An isoleucine stands out among charged and polar neighbours on one helix of the target, a MarR-family DNA-binding transcriptional regulator from the Bacteroidota/Chlorobiota group. The surrounding site is mostly helical and rich in arginine and lysine.

The target sequence, possibly a single domain, is: MSQYKELGSFIDRTYKVVRQDLINRFKNAGVDITPEQWVILNKLSEKDMFQTDLASMSFRDKPTVSRIVDLLVKKNLVERIRDKLDGRKYHVKITPKGNNVIRKATPAVEASRKLGWTNLSDQEYETLIATLDKIFTNYSERDS

The starting design is an 83-residue minibinder: DAEEEVLDIMEDAFEEFKDAKGDYGEQISILEQAYMDILAIVDAVKDEAEEDGDEELEELYEKLEELEDSFFDKMEELIKSAQ

Here is the predicted structure of the unmutated complex.
Amino acid sequence: MSQYKELGSFIDRTYKVVRQDLINRFKNAGVDITPEQWVILNKLSEKDMFQTDLASMSFRDKPTVSRIVDLLVKKNLVERIRDKLDGRKYHVKITPKGNNVIRKATPAVEASRKLGWTNLSDQEYETLIATLDKIFTNYSERDS
Amino acid sequence: DAEEEVLDIMEDAFEEFKDAKGDYGEQISILEQAYMDILAIVDAVKDEAEEDGDEELEELYEKLEELEDSFFDKMEELIKSAQ
């Protein structure tokens, strides 16, 4: 059928509805962050991290992660601490306010995941992720 | 013209925010994306100013930081008003 057409549009429309669902659930839960901010904040709720490690663990480039951290600092959800051994590195730590946001957001994220996984087997999910990772790698090694 | 580009992003974001009234998710997306776009410009000018030590770039960077802070404050106000 149209197997090579619409790949970008298909990914884009799928991401948009997933993101919109999360945003609406966050609003209803009184959570004032976006899904992108949640990804970073949630990782920091597990442990303090160097900002460079956040980039690799969030599947985002360093400048994008830096900008998200800037926004989270302005919202008082995290704090940036200069590393004593290397003054050009920042250690990022979640604040008590940030932990409260995660606590409120977690049920909303779980509900959205339940909706999105409706009628998907574990194998379907794993195959999807592996395929997307291949596609990502093909484009990323072209420029890197 | 990084300053003009930032001002255009801000103006467009405020207009699009008003046009999206009634769709909270879209309103939030518009403002957060605009803020990320502004930060990208500010970061680029900051990096260039640090490399070159150019006084005009340093002054531009300071001006852009003021615009960024102003947009952030307005964005937070608008988000609250939309809730």

All structures here are predicted, and every effect on binding is computed from them rather than measured. Substitutions always refer to the binder.

The starting design has no reliable placement on the target, so its residues have no assignable contacts. The first design makes the substitution Phe72Trp in helix 3. It ranks lower. It too lacks a reliable placement, so contacts cannot explain the drop.

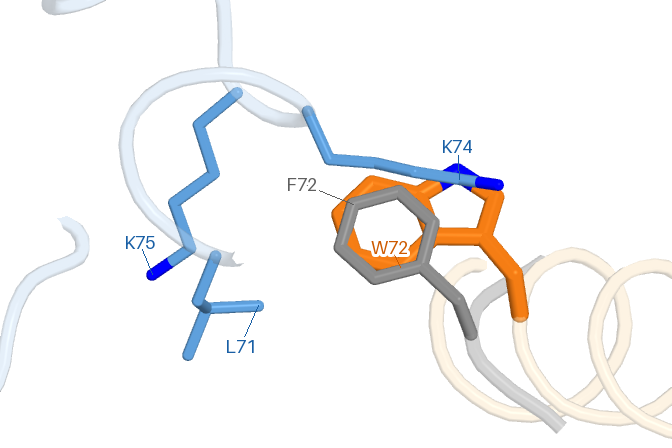
Phe72Trp beside target Leu71, Lys74 and Lys75, with the old side chain gray, the new one orange and target residues blue. These views use one predicted model apiece and draw its polar contacts as dashes; the text counts only contacts that most of the models share.

The next design combines Tyr35Met and Asp43Glu in helix 2 with Lys74Glu in helix 3. It is inferior by the score. Its position remains uncertain, and no single substitution can be blamed.

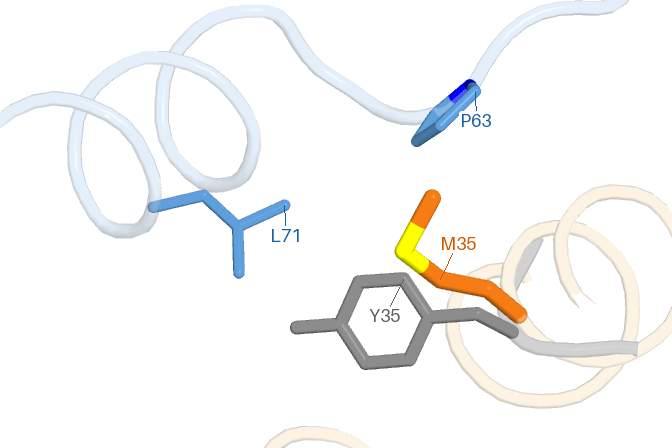
Tyr35Met near target Pro63 and Leu71, with the old binder laid onto the new pose.

Ala40Tyr enlarges a helix 2 side chain, while Phe72Glu exchanges a ring for an acid. The pair ranks below the start, again without dependable contacts to interpret.

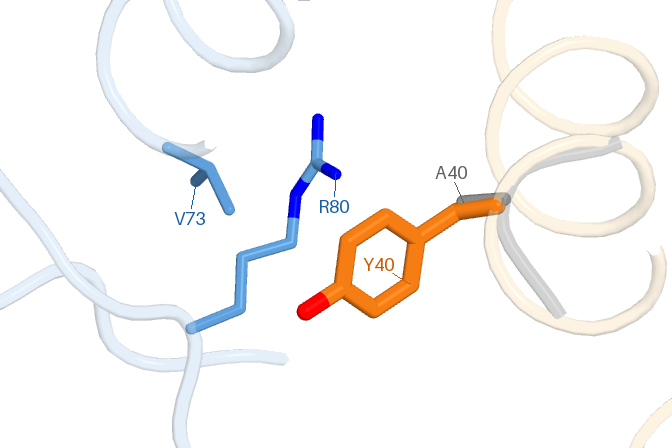
Ala40Tyr near target Val73 and Arg80, with the old binder laid onto the new pose.

Ser29Thr adds a methyl group in helix 2, and Glu76Gln removes a charge in helix 3. The modelled interface improves, making this the best design so far. The binder now adopts a definite pose, in which Thr29 hydrogen-bonds to target Arg19 and Gln76 grazes target Lys75. Either substitution could be responsible, and both are carried forward.

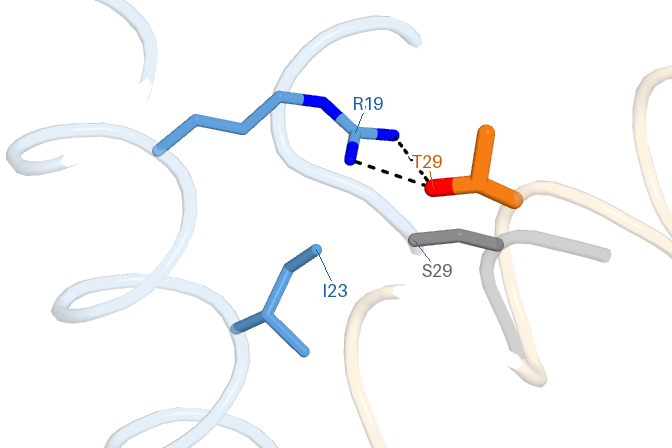
Ser29Thr with target Arg19 and Ile23.

Tyr24Gln, Leu39Glu and Ala40Trp all alter helix 2, where Tyr24 rests against target Ile23 and Lys27, and Leu39 and Ala40 lie against target Arg67. This design ranks far lower. Its pose becomes uncertain, perhaps because two hydrophobic side chains are lost or because tryptophan crowds the arginine.

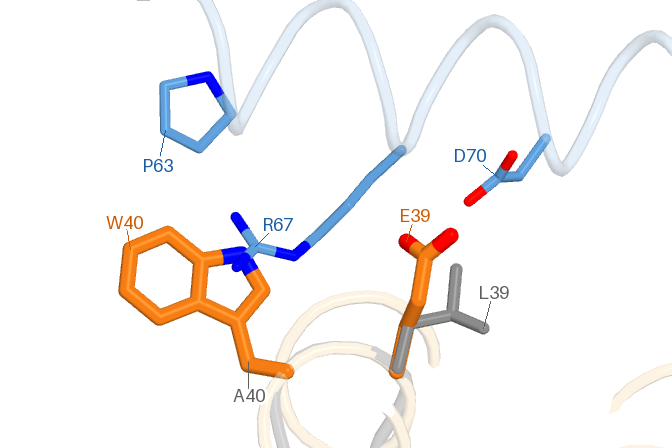
Ala40Trp and Leu39Glu, overlaid on the earlier pose, with target Pro63, Arg67 and Asp70.

Asp23Ala changes a loop residue that brushes target Gln20, and Ala82Asp changes a helix 3 residue just within reach of target Lys27. Together they are predicted to impair binding. The placement is no longer reliable, which such marginal contacts do not readily explain.

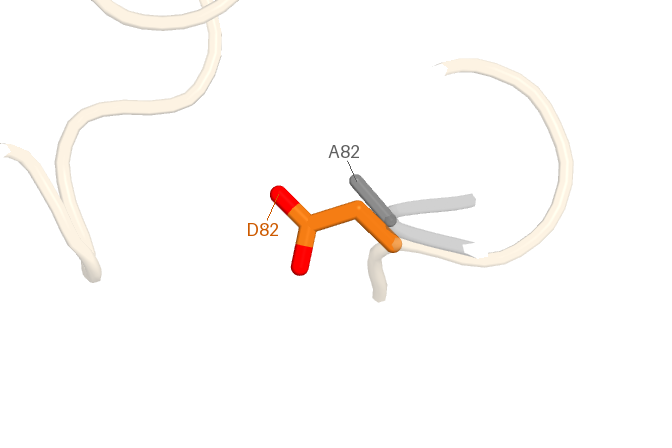
Ala82Asp, with no target residue close enough to be drawn.

Gly25Ala adds a methyl group where helix 2 skims target Arg19, Gln20 and Ile23. The design is superior by the score, and the substitution is kept. Ala25 nestles against Gln20 and Ile23 of the target. It probably fills a small gap, and alanine also favors a helix more than glycine does.

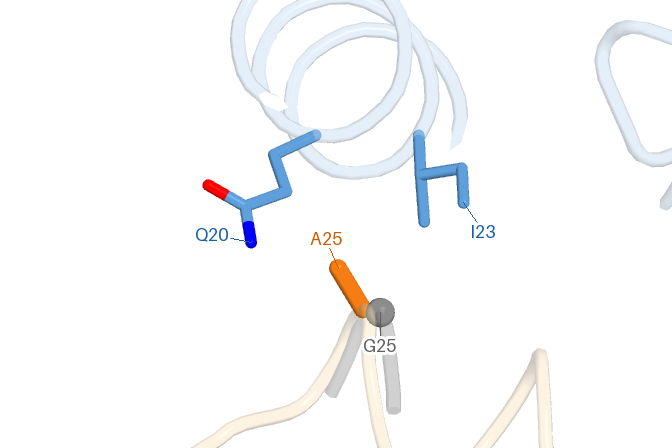
Gly25Ala with target Gln20 and Ile23.

Ile28Val, Ala40Gln and Glu65Lys come together. In helix 2, Ile28 contacts target Ile23 and Ala40 contacts target Arg67, while Glu65 in helix 3 has no consistent partner. The design ranks higher and becomes the best so far. Val28 and Gln40 keep the same partners, and Lys65 makes no steady contact, so the source of the gain is unclear.

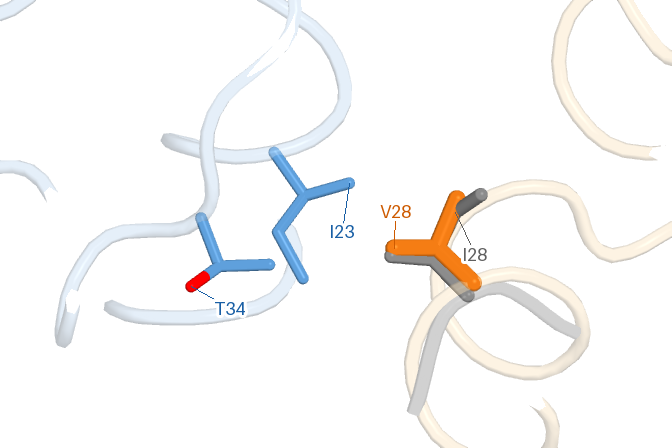
Ile28Val with target Ile23 and Thr34.

Tyr24Pro replaces the ring lying on target Ile23 and Lys27, and Gln40Asp shortens and charges the side chain on target Arg67. The modelled interface deteriorates sharply, leaving no trustworthy pose. Proline cannot cover the surface that tyrosine does, and aspartate is a poor helix former; either may contribute.

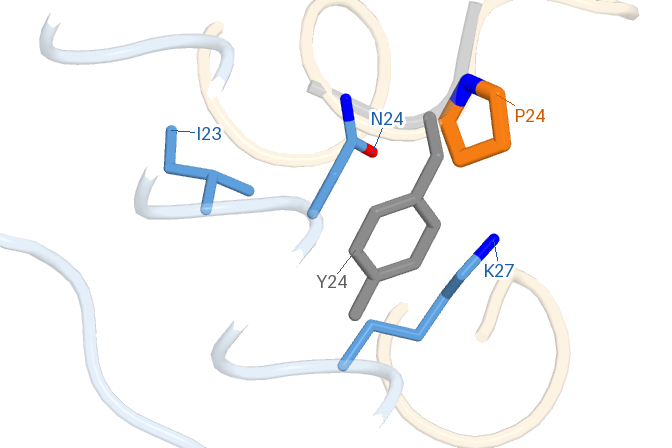
Tyr24Pro, overlaid on the earlier pose, with target Ile23, Asn24 and Lys27.

Asp23Asn, Ala25Gly and Thr29Asn affect, respectively, a light contact with target Gln20, the packing against target Gln20 and Ile23, and the hydrogen bond to target Arg19. The result is far inferior by the score and has no settled placement. Undoing the helpful alanine probably accounts for part of the loss.

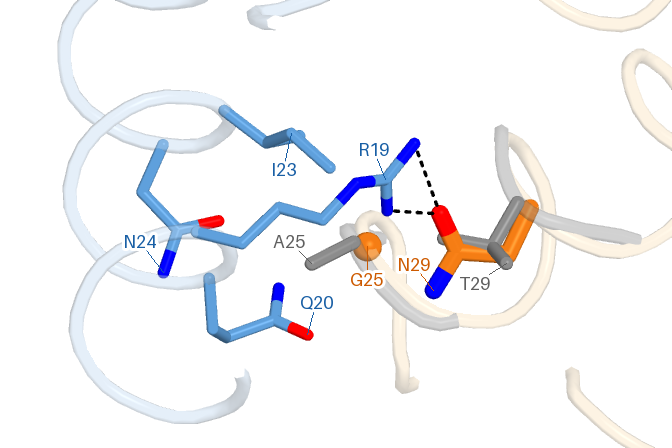
Ala25Gly and Thr29Asn with target Arg19, Gln20, Ile23 and Asn24.

Tyr24Arg and Ala25His change two residues on target Ile23, while Leu39Tyr changes one on target Arg67. This design ranks much lower, and its pose is unresolved. Plausibly, arginine is repelled by target Lys27, or the new rings are too bulky for their positions.

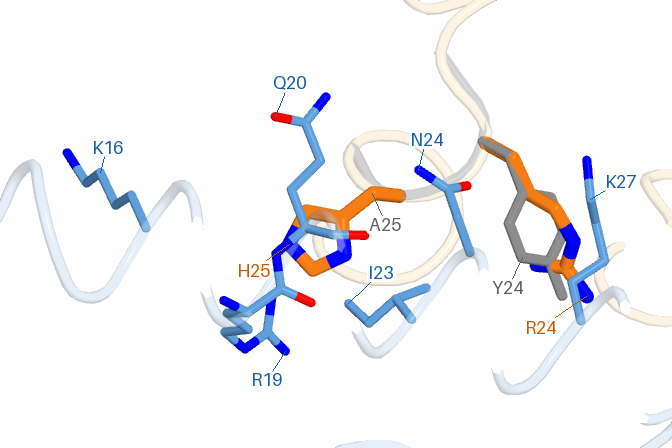
Ala25His and Tyr24Arg, overlaid on the earlier pose, with target residues including Gln20, Ile23 and Lys27.

Tyr35Met now appears alone, replacing a ring that leans on target Leu71. It is predicted to improve binding and is carried forward. Met35 retains that contact, while Leu39 also reaches target Leu71 and binder Glu68 gains packing against target Lys74. The flexible methionine may let the helices settle closer. Its earlier appearance in a lower-ranking design shows how companions or background can hide a useful substitution.

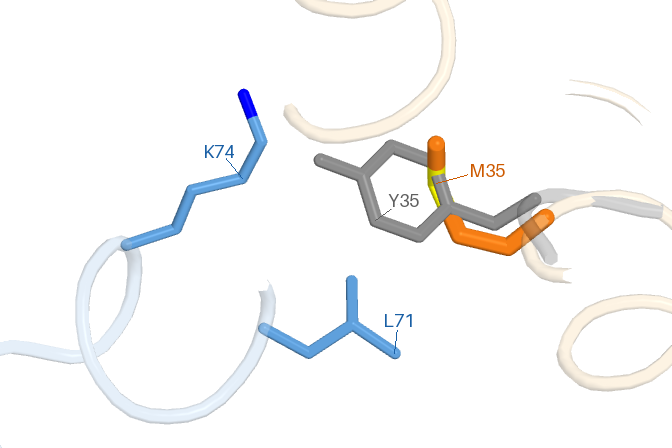
Tyr35Met with target Leu71 and Lys74.

Glu32Gln neutralizes a helix 2 residue that forms a salt bridge with target Arg19, touches and hydrogen-bonds to target Thr34, and sits near the like charge of target Glu36. The modelled interface deteriorates greatly, and the binder loses its defined position. Because glutamine is nearly the same size, the charge is the likely key: attraction to the arginine appears to outweigh repulsion from the nearby acid.

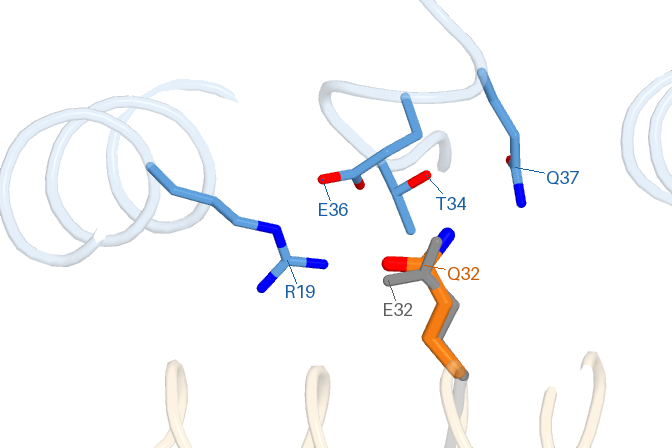
Glu32Gln, overlaid on the earlier pose, with target Arg19, Thr34, Glu36 and Gln37.

Thr29Ser restores the original residue at the hydrogen bond to target Arg19. The ranking is about the same, and Thr29 stays. Serine makes the same bond, so the hydroxyl seems to suffice. This hints that Glu76Gln mattered in the earlier pair, although the background has since changed.

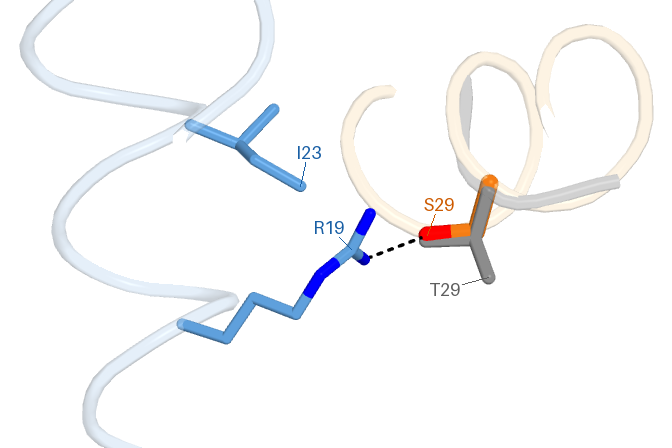
Thr29Ser with target Arg19 and Ile23.

Phe72Trp returns, now with the phenylalanine seated against target Leu71, Lys74 and Lys75. The design is inferior by the score. Tryptophan keeps both lysines but loses the leucine. Elsewhere, Val28 parts from target Ile23, and target Arg67 loses its packing with Leu39 and its salt bridge with binder Asp43. The larger ring probably shifts the whole binder.

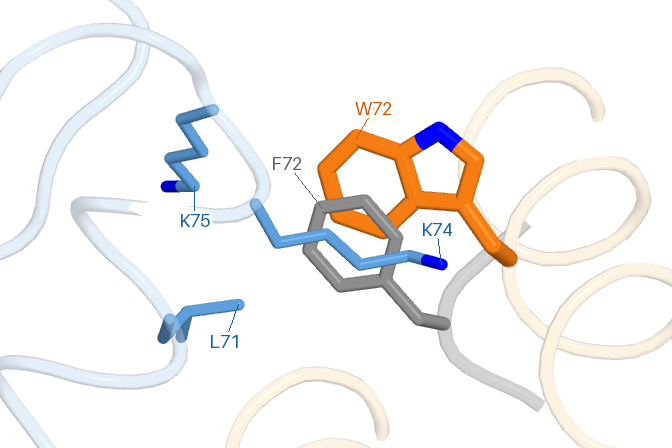
Phe72Trp with target Leu71, Lys74 and Lys75.

Gln40Glu puts a negative charge on the side chain lying along target Arg67. Predicted binding is essentially unchanged, so Gln40 remains. Glutamate rests on the arginine without forming a salt bridge, suggesting that opposite charges need suitable geometry to pay off.

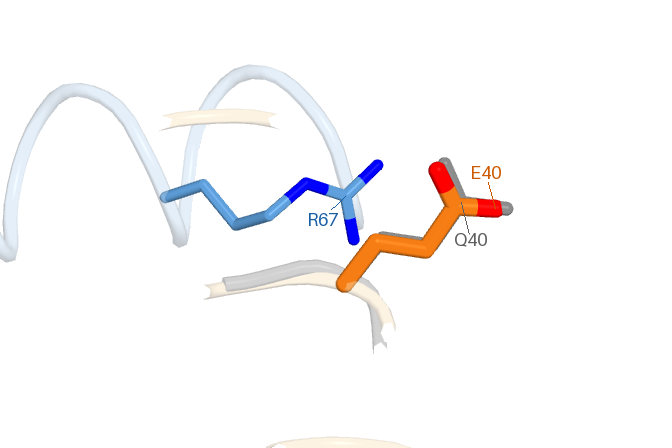
Gln40Glu with target Arg67.

Ala25Lys lengthens the residue facing target Gln20 and Ile23, and Glu68His replaces a helix 3 acid that lies against target Lys74 in a salt bridge. The design ranks far lower, with no dependable pose. Lysine may be too long and too positive near target Arg19, and losing the acid may also be costly.

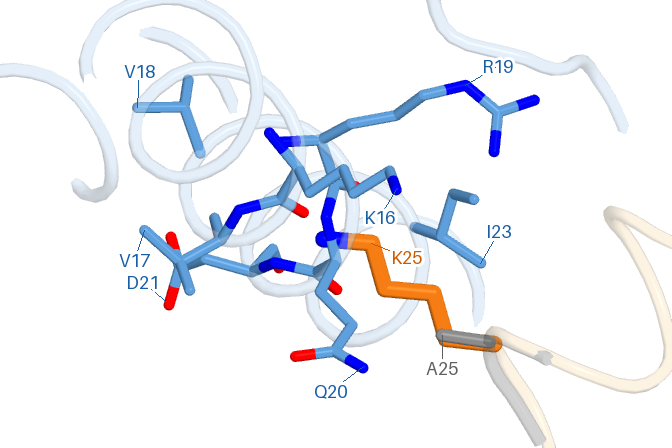
Ala25Lys, overlaid on the earlier pose, with target residues including Arg19, Gln20 and Ile23.

The best design overall carries Gly25Ala, Ile28Val, Ser29Thr, Tyr35Met, Ala40Gln, Glu65Lys and Glu76Gln. It ranks far above the start, and its interface is predicted with confidence.

Its sequence is: DAEEEVLDIMEDAFEEFKDAKGDYAEQVTILEQAMMDILQIVDAVKDEAEEDGDEELEELYEKLKELEDSFFDKMQELIKSAQ

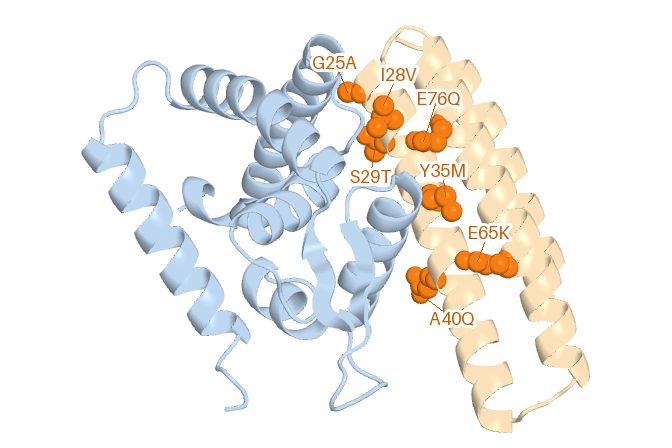
The whole final complex, with the target pale blue, the binder pale orange and side chains that differ from the start as orange spheres.

The predictions favor a binder that covers two hydrophobic spots on this target. Around target Ile23, they favor an aromatic Tyr24, a small Ala25 and an aliphatic Val28. Around target Leu71, they favor a flexible Met35 alongside Leu39 and Phe72, with the untested binder Met36 against target Arg67 and Ile68.

The favored polar contacts pair binder acids with target bases: Glu32 with Arg19, which has the clearest support, Asp43 with Arg67, and Glu68 and Asp69 with Lys74. Binder position 29 accepts serine or threonine, and position 40 accepts glutamine or glutamate. The predictions argue against neutralizing Glu32 or enlarging Phe72 to tryptophan. Less certainly, since these changes come only in combinations, they also disfavor removing the Tyr24 ring, placing large side chains at position 25, and replacing Leu39 or Glu68.